Binder variants against a CheW-like domain-containing protein

The target was a CheW-like domain-containing protein from Gammaproteobacteria.

Target sequence: MQTYPFKTGAFPDADIPILPQPETAEETRVESVFAIRIGSQGFLVPADKHCEVLDKIAVNKLPNVHSWISGILNVRGNLVPVFDLHIVLEESLAHHGKRKLFAIGRGHEAMALWIDGFPEIKDRATLSPLHELPALPQTLQDFAVCGYRQDGQLWLDIIFNDLFLALGQHHHATEGMAT

Starting minibinder sequence: PSGFKVRVEVKRDPEDPSRRYLRLILEGERTPIIIDAPAPPDEKEAEREAEEHKELIEELLAQ

Structure prediction before any mutation:
């Protein structure tokens, strides 16, 4: 009886010996995520995204934009917009003096936001998944995928690219902002 | 610099055509960055603000 790599999971072949399969990468790998805080809200960013803390870079304000748009950075020729979700979420500014600028994405697709403190690295498997999300600010509802709890903190998995696109294109429409 | 192209358009609000807004469009080789801003209702004033935004962004690109 010859053991050979089976194509495509044609597993129901009755002649196939059972191979000891190596565990799939998903079963054995640590699902690392960046955990960031913005006021009372916690967010998860997949670790396979390019992320960095930007040190002491001045944000260039744009005149007369919405208050949640802090401005734009030039990072080696890439313009990176900067958002302040504390404003969008109406969160307390209790950590005002400890904010860091956190960039998500690469090159011309990078976007940045103010976070409280440094990002943490967590193993997603240590977080307790929620079966349903609690009430969320209207701004987040359309972009939250799922939620977790750890140590009394809610951690949200958000589609950041979609959120930032929506926040950049608001021209006094009330969608996601006023209602 | 990077090859970014900057446009600022004066647009009419589709829900209230008497109102205008500015659309800042930062185009690279991929998906553009779009940032909307309020504009004054007067067309000449809106166009002046659009030019001011464009000049600022072009100065940032020149760094």
């Amino acid at each position: 009886m010859q053991t050979y790599p089976f194509k495509t999971g044609a597993f129901p072949d009755a002649d196939i010996p059972i191979l000891p399969q190596p565990e799939t990468a998903e079963e054995t790998r640590v699902e690392s995520v960046f955990a960031i805080r913005i006021g009372s809200q916690g967010f998860l960013v997949p670790a396979d995204k390019h992320c960095e803390v930007l040190d002491k870079i001045a944000v260039n304000k744009l005149p007369n934009v919405h208050s949640w748009i802090s401005g734009i950075l030039n990072v080696r020729g890439n313009l990176v917009p900067v958002f302040d979700l504390h404003i969008v979420l109406e969160e307390s500014l209790a950590h005002h003096g400890k904010r860091k600028l956190f960039a998500i994405g690469r090159g011309h697709e990078a976007m940045a936001l103010w976070i409280d403190g440094f990002p943490e690295i967590k193993d997603r498997a240590t977080l307790s998944p929620l079966h349903e999300l609690p009430a969320l600010p209207q701004t987040l509802q359309d972009f939250a995928v799922c939620g977790y709890r750890q140590d009394g903190q809610l951690w949200l998995d958000i589609i950041f690219n979609d959120l930032f696109l929506a926040l950049g294109q608001h021209h006094h429409a009330t969608e996601g902002m006023a209602t | 610099p990077s090859g970014f192209k900057v446009r600022v358009e004066v647009k009419r609000d589709p829900e209230d055509p008497s109102r205008r807004y500015l659309r800042l469009i930062l185009e690279g080789e991929r998906t553009p960055i779009i940032i909307d801003a309020p504009a004054p209702p007067d067309e000449k004033e809106a166009e002046r603000e659009a030019e001011e935004h464009k000049e600022l962004i072009e100065e940032l690109l020149a760094q």

All structures and effects on binding described here were computed, not measured.

The first mutant put aspartate in place of Ile34 and Leu60, threonine in place of Ile35 and phenylalanine in place of Ile57. Ile34, Ile35 and Ile57 had touched target Gln169, Ile72 and Leu62 respectively, while Leu60 met target Asn60, Ile72 and Asn74. Predicted binding was far weaker than for the starting design, which remained the parent. No reliable pose emerged, possibly because three hydrophobic contact residues became polar at once.

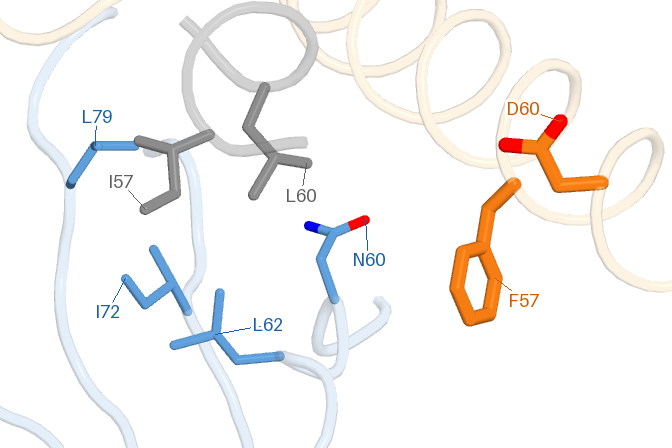
Phenylalanine in place of Ile57 and aspartate in place of Leu60, overlaid on the parent's pose, with old side chains gray, new ones orange and target Asn60, Leu62, Ile72 and Leu79 blue. Dashes in these pictures mark polar contacts in a single prediction; a bond that most other predictions lack is treated as absent in the text.

Next came tryptophan in place of Phe4, a loop residue lying against target Asn78, Leu79 and His108. Predicted affinity was higher, and this mutant became the parent. Trp4 kept those contacts and added a hydrogen bond to the backbone of target Gly77. The indole probably helped by pairing a broader aromatic face with an NH donor that phenylalanine lacks.

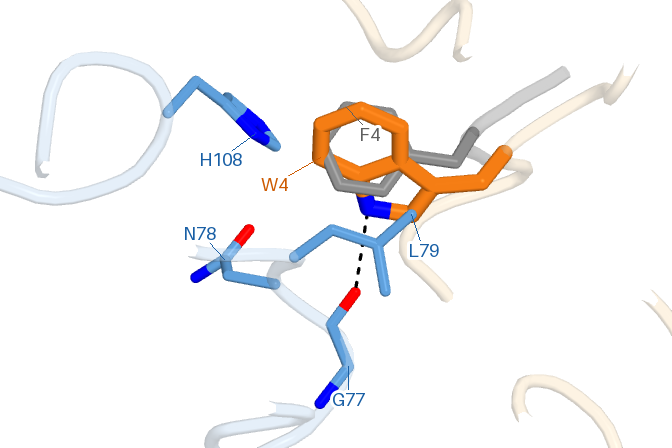
Tryptophan in place of Phe4, beside target Gly77, Asn78, Leu79 and His108.

In the binder's helix, histidine went in place of Glu49, which had hydrogen-bonded to target Asn64. The swap was computed to be highly unfavorable. His49 made no lasting target contact and the pose shifted, suggesting that glutamate's flexible reach had helped position the helix.

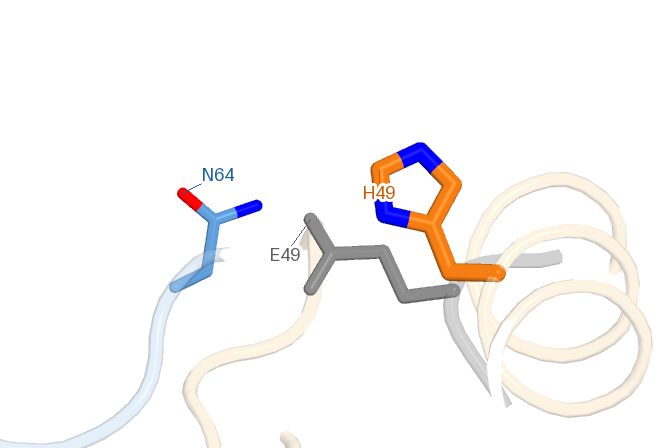
Histidine in place of Glu49, with target Asn64.

Another mutant had valine in place of Pro14, Ile34 and Ala37, and leucine in place of Ile57. In that order, the originals had touched target His171, Gln169, Val65 and Leu62. It was predicted to bind much more weakly and could not be placed reliably. All four positions stayed nonpolar, so shape may have mattered, though no single swap could be blamed.

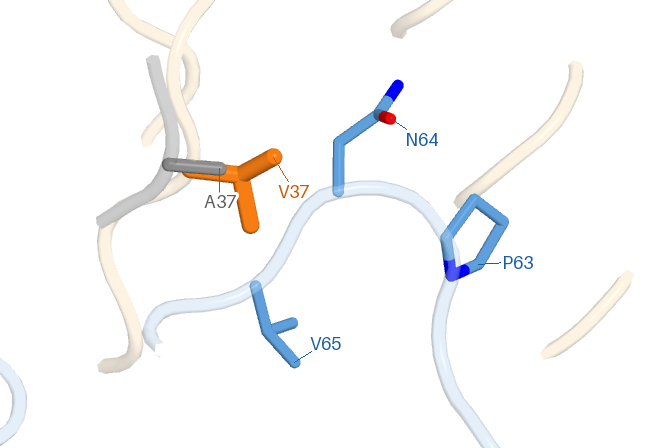
Valine in place of Ala37, with target Pro63, Asn64 and Val65.

Aspartate in place of Pro14 and Glu15 was combined with valine in place of Asp36 and lysine in place of Leu61. Pro14, Glu15 and Leu61 had met target His171, His172 and Leu79 respectively. Asp36 had lain along target Gln169 to His171, hydrogen-bonding to the backbones of Gly168 and His170. Predicted affinity was far lower, and the pose was too uncertain to show why.

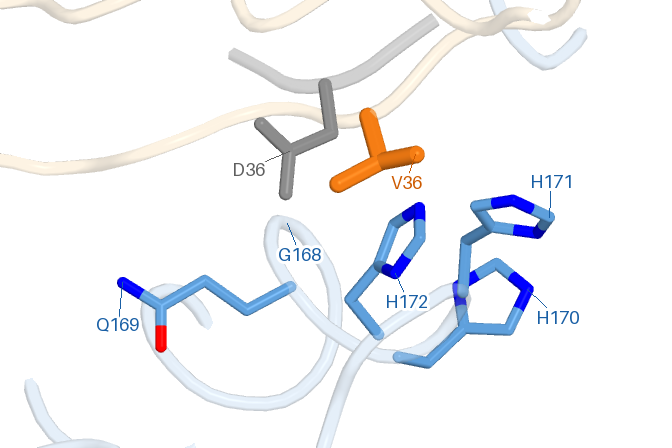
Valine in place of Asp36, with target Gly168 through His172.

Lysine in place of Asp36 was tried alone, at the same strand position facing target Gly168 to His171. Binding was predicted to be much weaker. No dependable pose was found; a long, positive side chain may have been a poor match for this histidine-rich stretch.

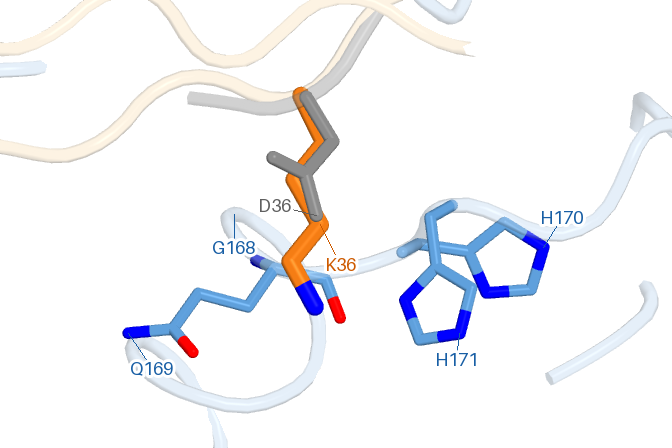
Lysine in place of Asp36, overlaid on the parent's pose beside target Gly168 through His171.

Isoleucine went in place of Trp4, which had contacted target Gly77, Asn78, Leu79 and His108. This was computed to be strongly unfavorable. Ile4 retained only His108, and binder Ile33 lost touch with target Leu79. The smaller, branched side chain apparently could not cover the surface that the flat ring had.

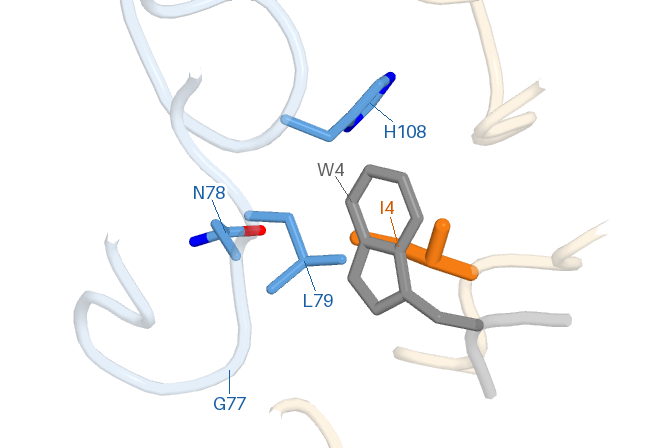
Isoleucine in place of Trp4, with target Gly77, Asn78, Leu79 and His108.

The next mutant carried proline in place of Asp13, serine in place of Tyr21, asparagine in place of Arg30 and isoleucine in place of Ala37. Asp13 had grazed target His171 and His172, Tyr21 had rested on His171, Arg30 on His108 and Glu109, and Ala37 on Val65. Its predicted affinity was much lower. Without a trustworthy pose, lost packing could not be distinguished from crowding or a distorted loop.

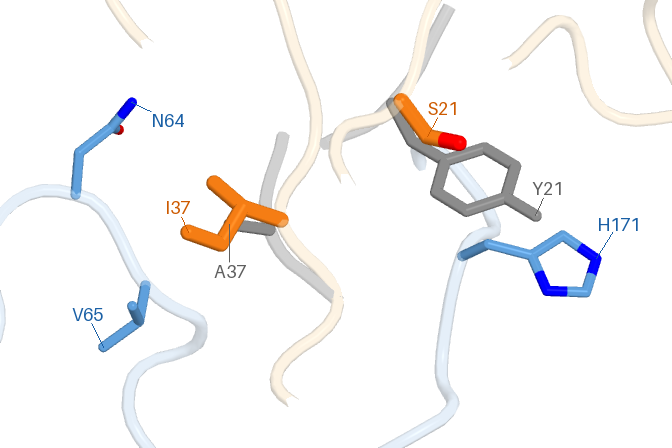
Isoleucine in place of Ala37 and serine in place of Tyr21, overlaid on the parent's pose with target Asn64, Val65 and His171.

Glutamine was put in place of Arg23, a strand residue that only brushed target Gln169 and His171. The mutant was predicted to bind far more weakly. Gln23 had no persistent target contact, but so small a change did not explain so large an effect.

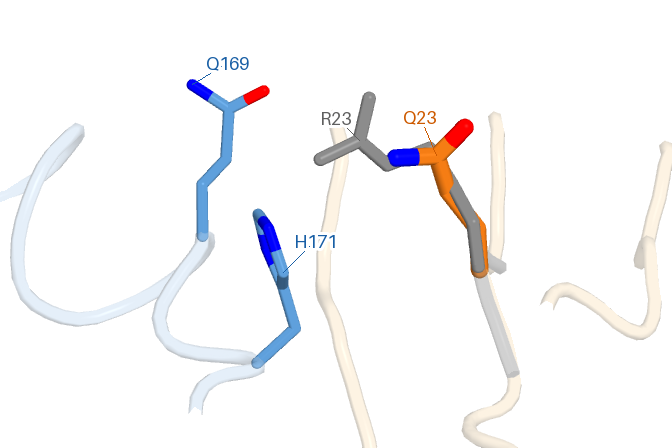
Glutamine in place of Arg23, with target Gln169 and His171.

Isoleucine in place of Leu60 altered a helix residue that, in this parent, touched only target Asn60. Predicted binding was much stronger, and the swap joined Trp4 in a new parent. Ile60 kept Asn60 and also reached target Ile72, as did binder Ile57. The backbones of Ile60 and Leu61 hydrogen-bonded to target Asn74, and Trp4 gained a hydrogen bond to target Asn78. Branching closer to the backbone probably let the helix sit more snugly against the target's strands.

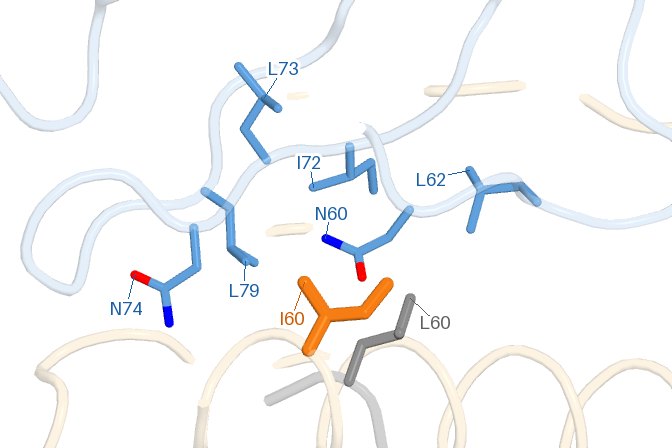
Isoleucine in place of Leu60, among target Asn60, Leu62, Ile72, Asn74 and Leu79.

Histidine in place of Trp4 came with methionine in place of Ile33, phenylalanine in place of Ile35 and asparagine in place of Asp36. Trp4 had engaged target Gly77 to Leu79 and His108, Ile33 had met Pro81, Ile35 had met Ile72, and Asp36 had adjoined Gly168, Gln169 and His171. The combination was computed to be very unfavorable. Met33 and Asn36 preserved their contacts, but His4 held none steadily, and Phe35 moved to target Ile69, Pro81 and Gly168. Losing the indole plausibly contributed, although its share was not isolated.

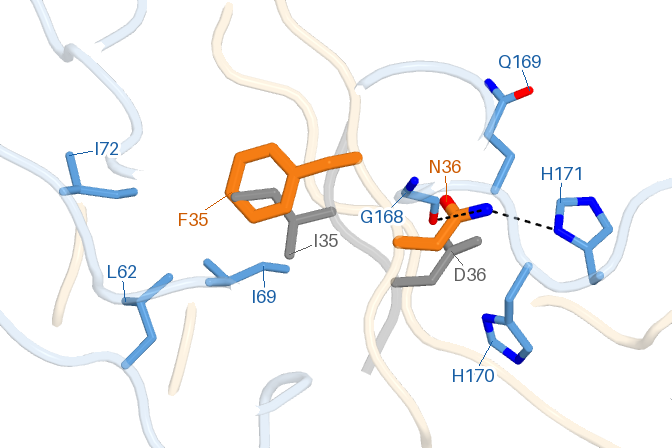
Asparagine in place of Asp36 and phenylalanine in place of Ile35, with target Ile69, Ile72 and Gly168 through His171.

Valine went in place of Leu26, a strand residue resting against target Leu79. Predicted affinity was far lower than the parent's. Val26 still touched Leu79, but Trp4 lost its hydrogen bond to target Asn78 and Ile57 left target Ile72. Leucine's extra length may have supported the surrounding interface.

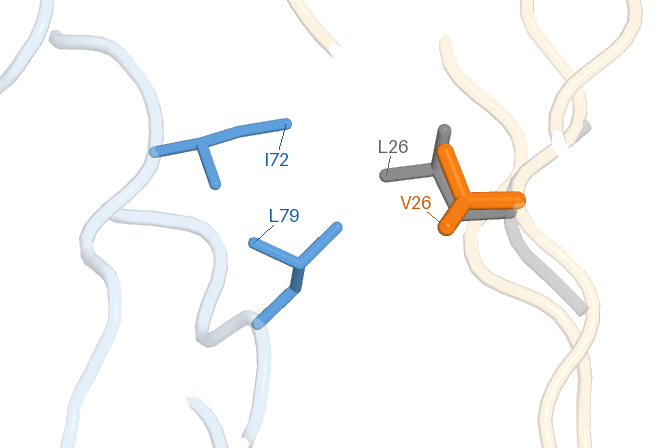
Valine in place of Leu26, with target Ile72 and Leu79.

Valine in place of Asp36 was then tested by itself, where aspartate had contacted target Gly168, Gln169 and His171. Much weaker binding was predicted. The backbone bond to Gly168 and the Gln169 contact survived, while His170 replaced His171 as a neighbor. Together with the lysine result, this suggested that the stretch preferred a short, polar and perhaps specifically acidic side chain.

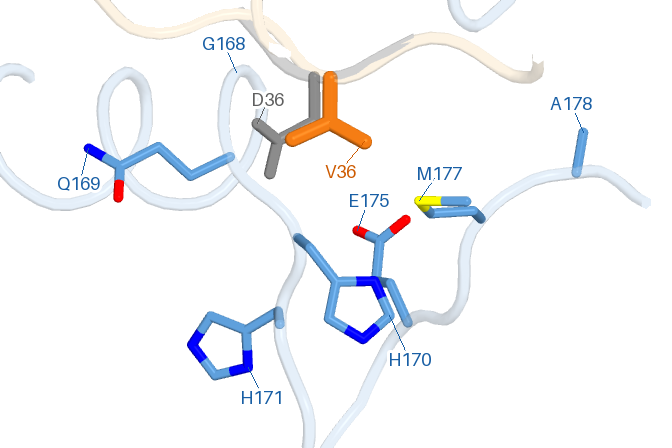
Valine in place of Asp36, with target Gly168 through His171, Glu175, Met177 and Ala178.

Isoleucine in place of Trp4 was repeated in the Ile60 parent, where tryptophan hydrogen-bonded to target Gly77 and Asn78. This mutant was predicted to bind far more weakly. Ile4 stayed against target Asn78, Leu79 and His108 but formed neither bond, and binder Ile34 and Asp36 lost target Gln169 and His171 respectively. Nonpolar contact alone seemed insufficient at position 4.

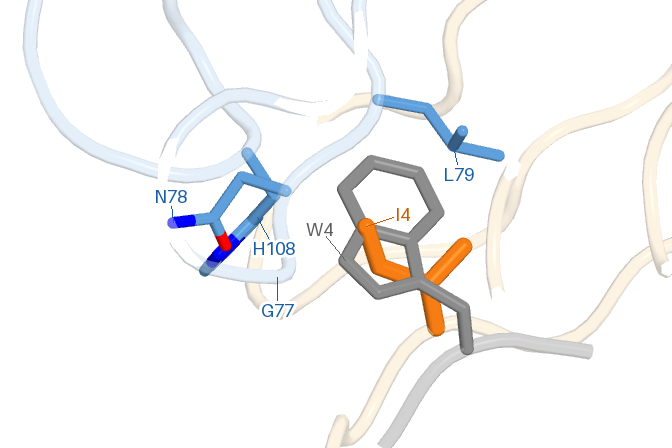
Isoleucine in place of Trp4, alongside target Gly77, Asn78, Leu79 and His108.

Glutamine in place of Glu29 accompanied arginine in place of Ala37, histidine in place of Ile60 and lysine in place of Leu61. Glu29 had touched target His108 and Ala37 target Val65, while the helix pair had covered target Asn60, Ile72, Asn74 and Leu79. Predicted affinity was much lower, with no credible pose. Bringing charged or polar groups to hydrophobic target residues was one possible cause.

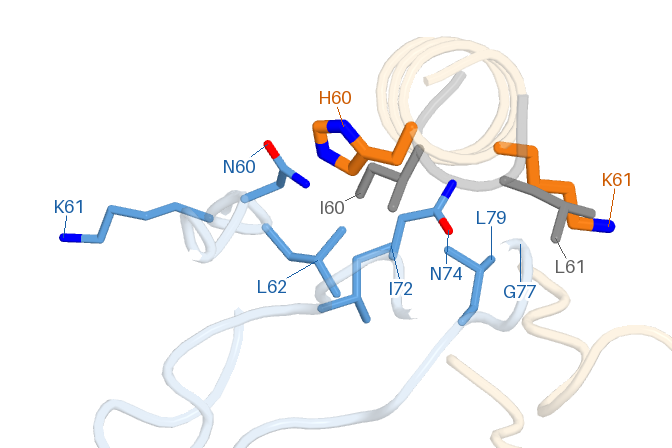
Histidine in place of Ile60 and lysine in place of Leu61, with target Asn60, Ile72, Asn74 and Leu79.

A further mutant had aspartate in place of Gly28 and Pro38, lysine in place of Arg30 and tyrosine in place of His53. Gly28 and Arg30 had skimmed target His108, Pro38 had grazed target Asn64, and His53 had leaned on target Pro63 and hydrogen-bonded to its backbone. The mutant was predicted to bind more tightly, and all four swaps were kept. Asp28 and Lys30 settled against His108, Asp38 formed a backbone-to-backbone hydrogen bond with Asn64, and Tyr53 added target Leu62 while retaining both Pro63 interactions. Replacing proline frees a backbone NH, and tyrosine offers a larger ring; either might have helped, but no swap was tested alone.

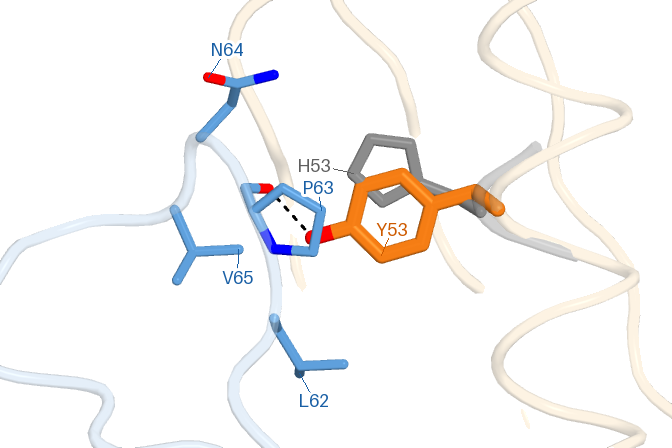
Tyrosine in place of His53, with target Leu62, Pro63, Asn64 and Val65.

That mutant was the best overall, with a confidently modelled interface and much stronger predicted binding than the starting design. It carried Trp4, Asp28, Lys30, Asp38, Tyr53 and Ile60.

Final sequence: PSGWKVRVEVKRDPEDPSRRYLRLILEDEKTPIIIDADAPPDEKEAEREAEEYKELIEEILAQ

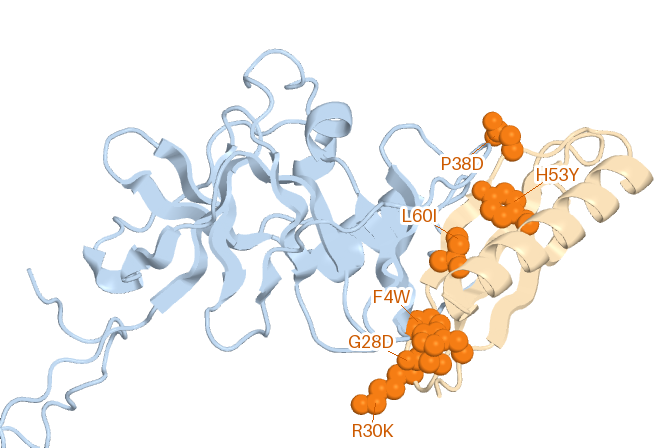
The final complex, with the target pale blue, the binder pale orange and side chains differing from the start as orange spheres.

The predictions favored tryptophan at binder position 4, covering target Asn78, Leu79 and His108 while hydrogen-bonding to Gly77 and Asn78. They also favored closely fitted aliphatic side chains: isoleucine at 60 against target Asn60 and Ile72, and leucine at 26 against target Leu79. Aspartate was preferred at 36, where the binder's strand met target Gly168 to His170. Single swaps supported keeping Glu49 and Arg23 too, although neither was a steady contact in the final complex.

Evidence from grouped swaps was less direct, but pointed toward retaining the binder's nonpolar Ile33, Ile34, Ile35, Ala37 and Leu61, with Tyr53 over target Leu62 and Pro63, Asp38 beside target Asn64, and Asp28 and Lys30 by target His108. The predictions argued against shrinking positions 4 or 26, putting lysine or valine at 36, and making several hydrophobic contacts polar together. Similar side chains were not interchangeable, since isoleucine at 60 and valine at 26, each replacing leucine, moved predicted affinity sharply in opposite directions.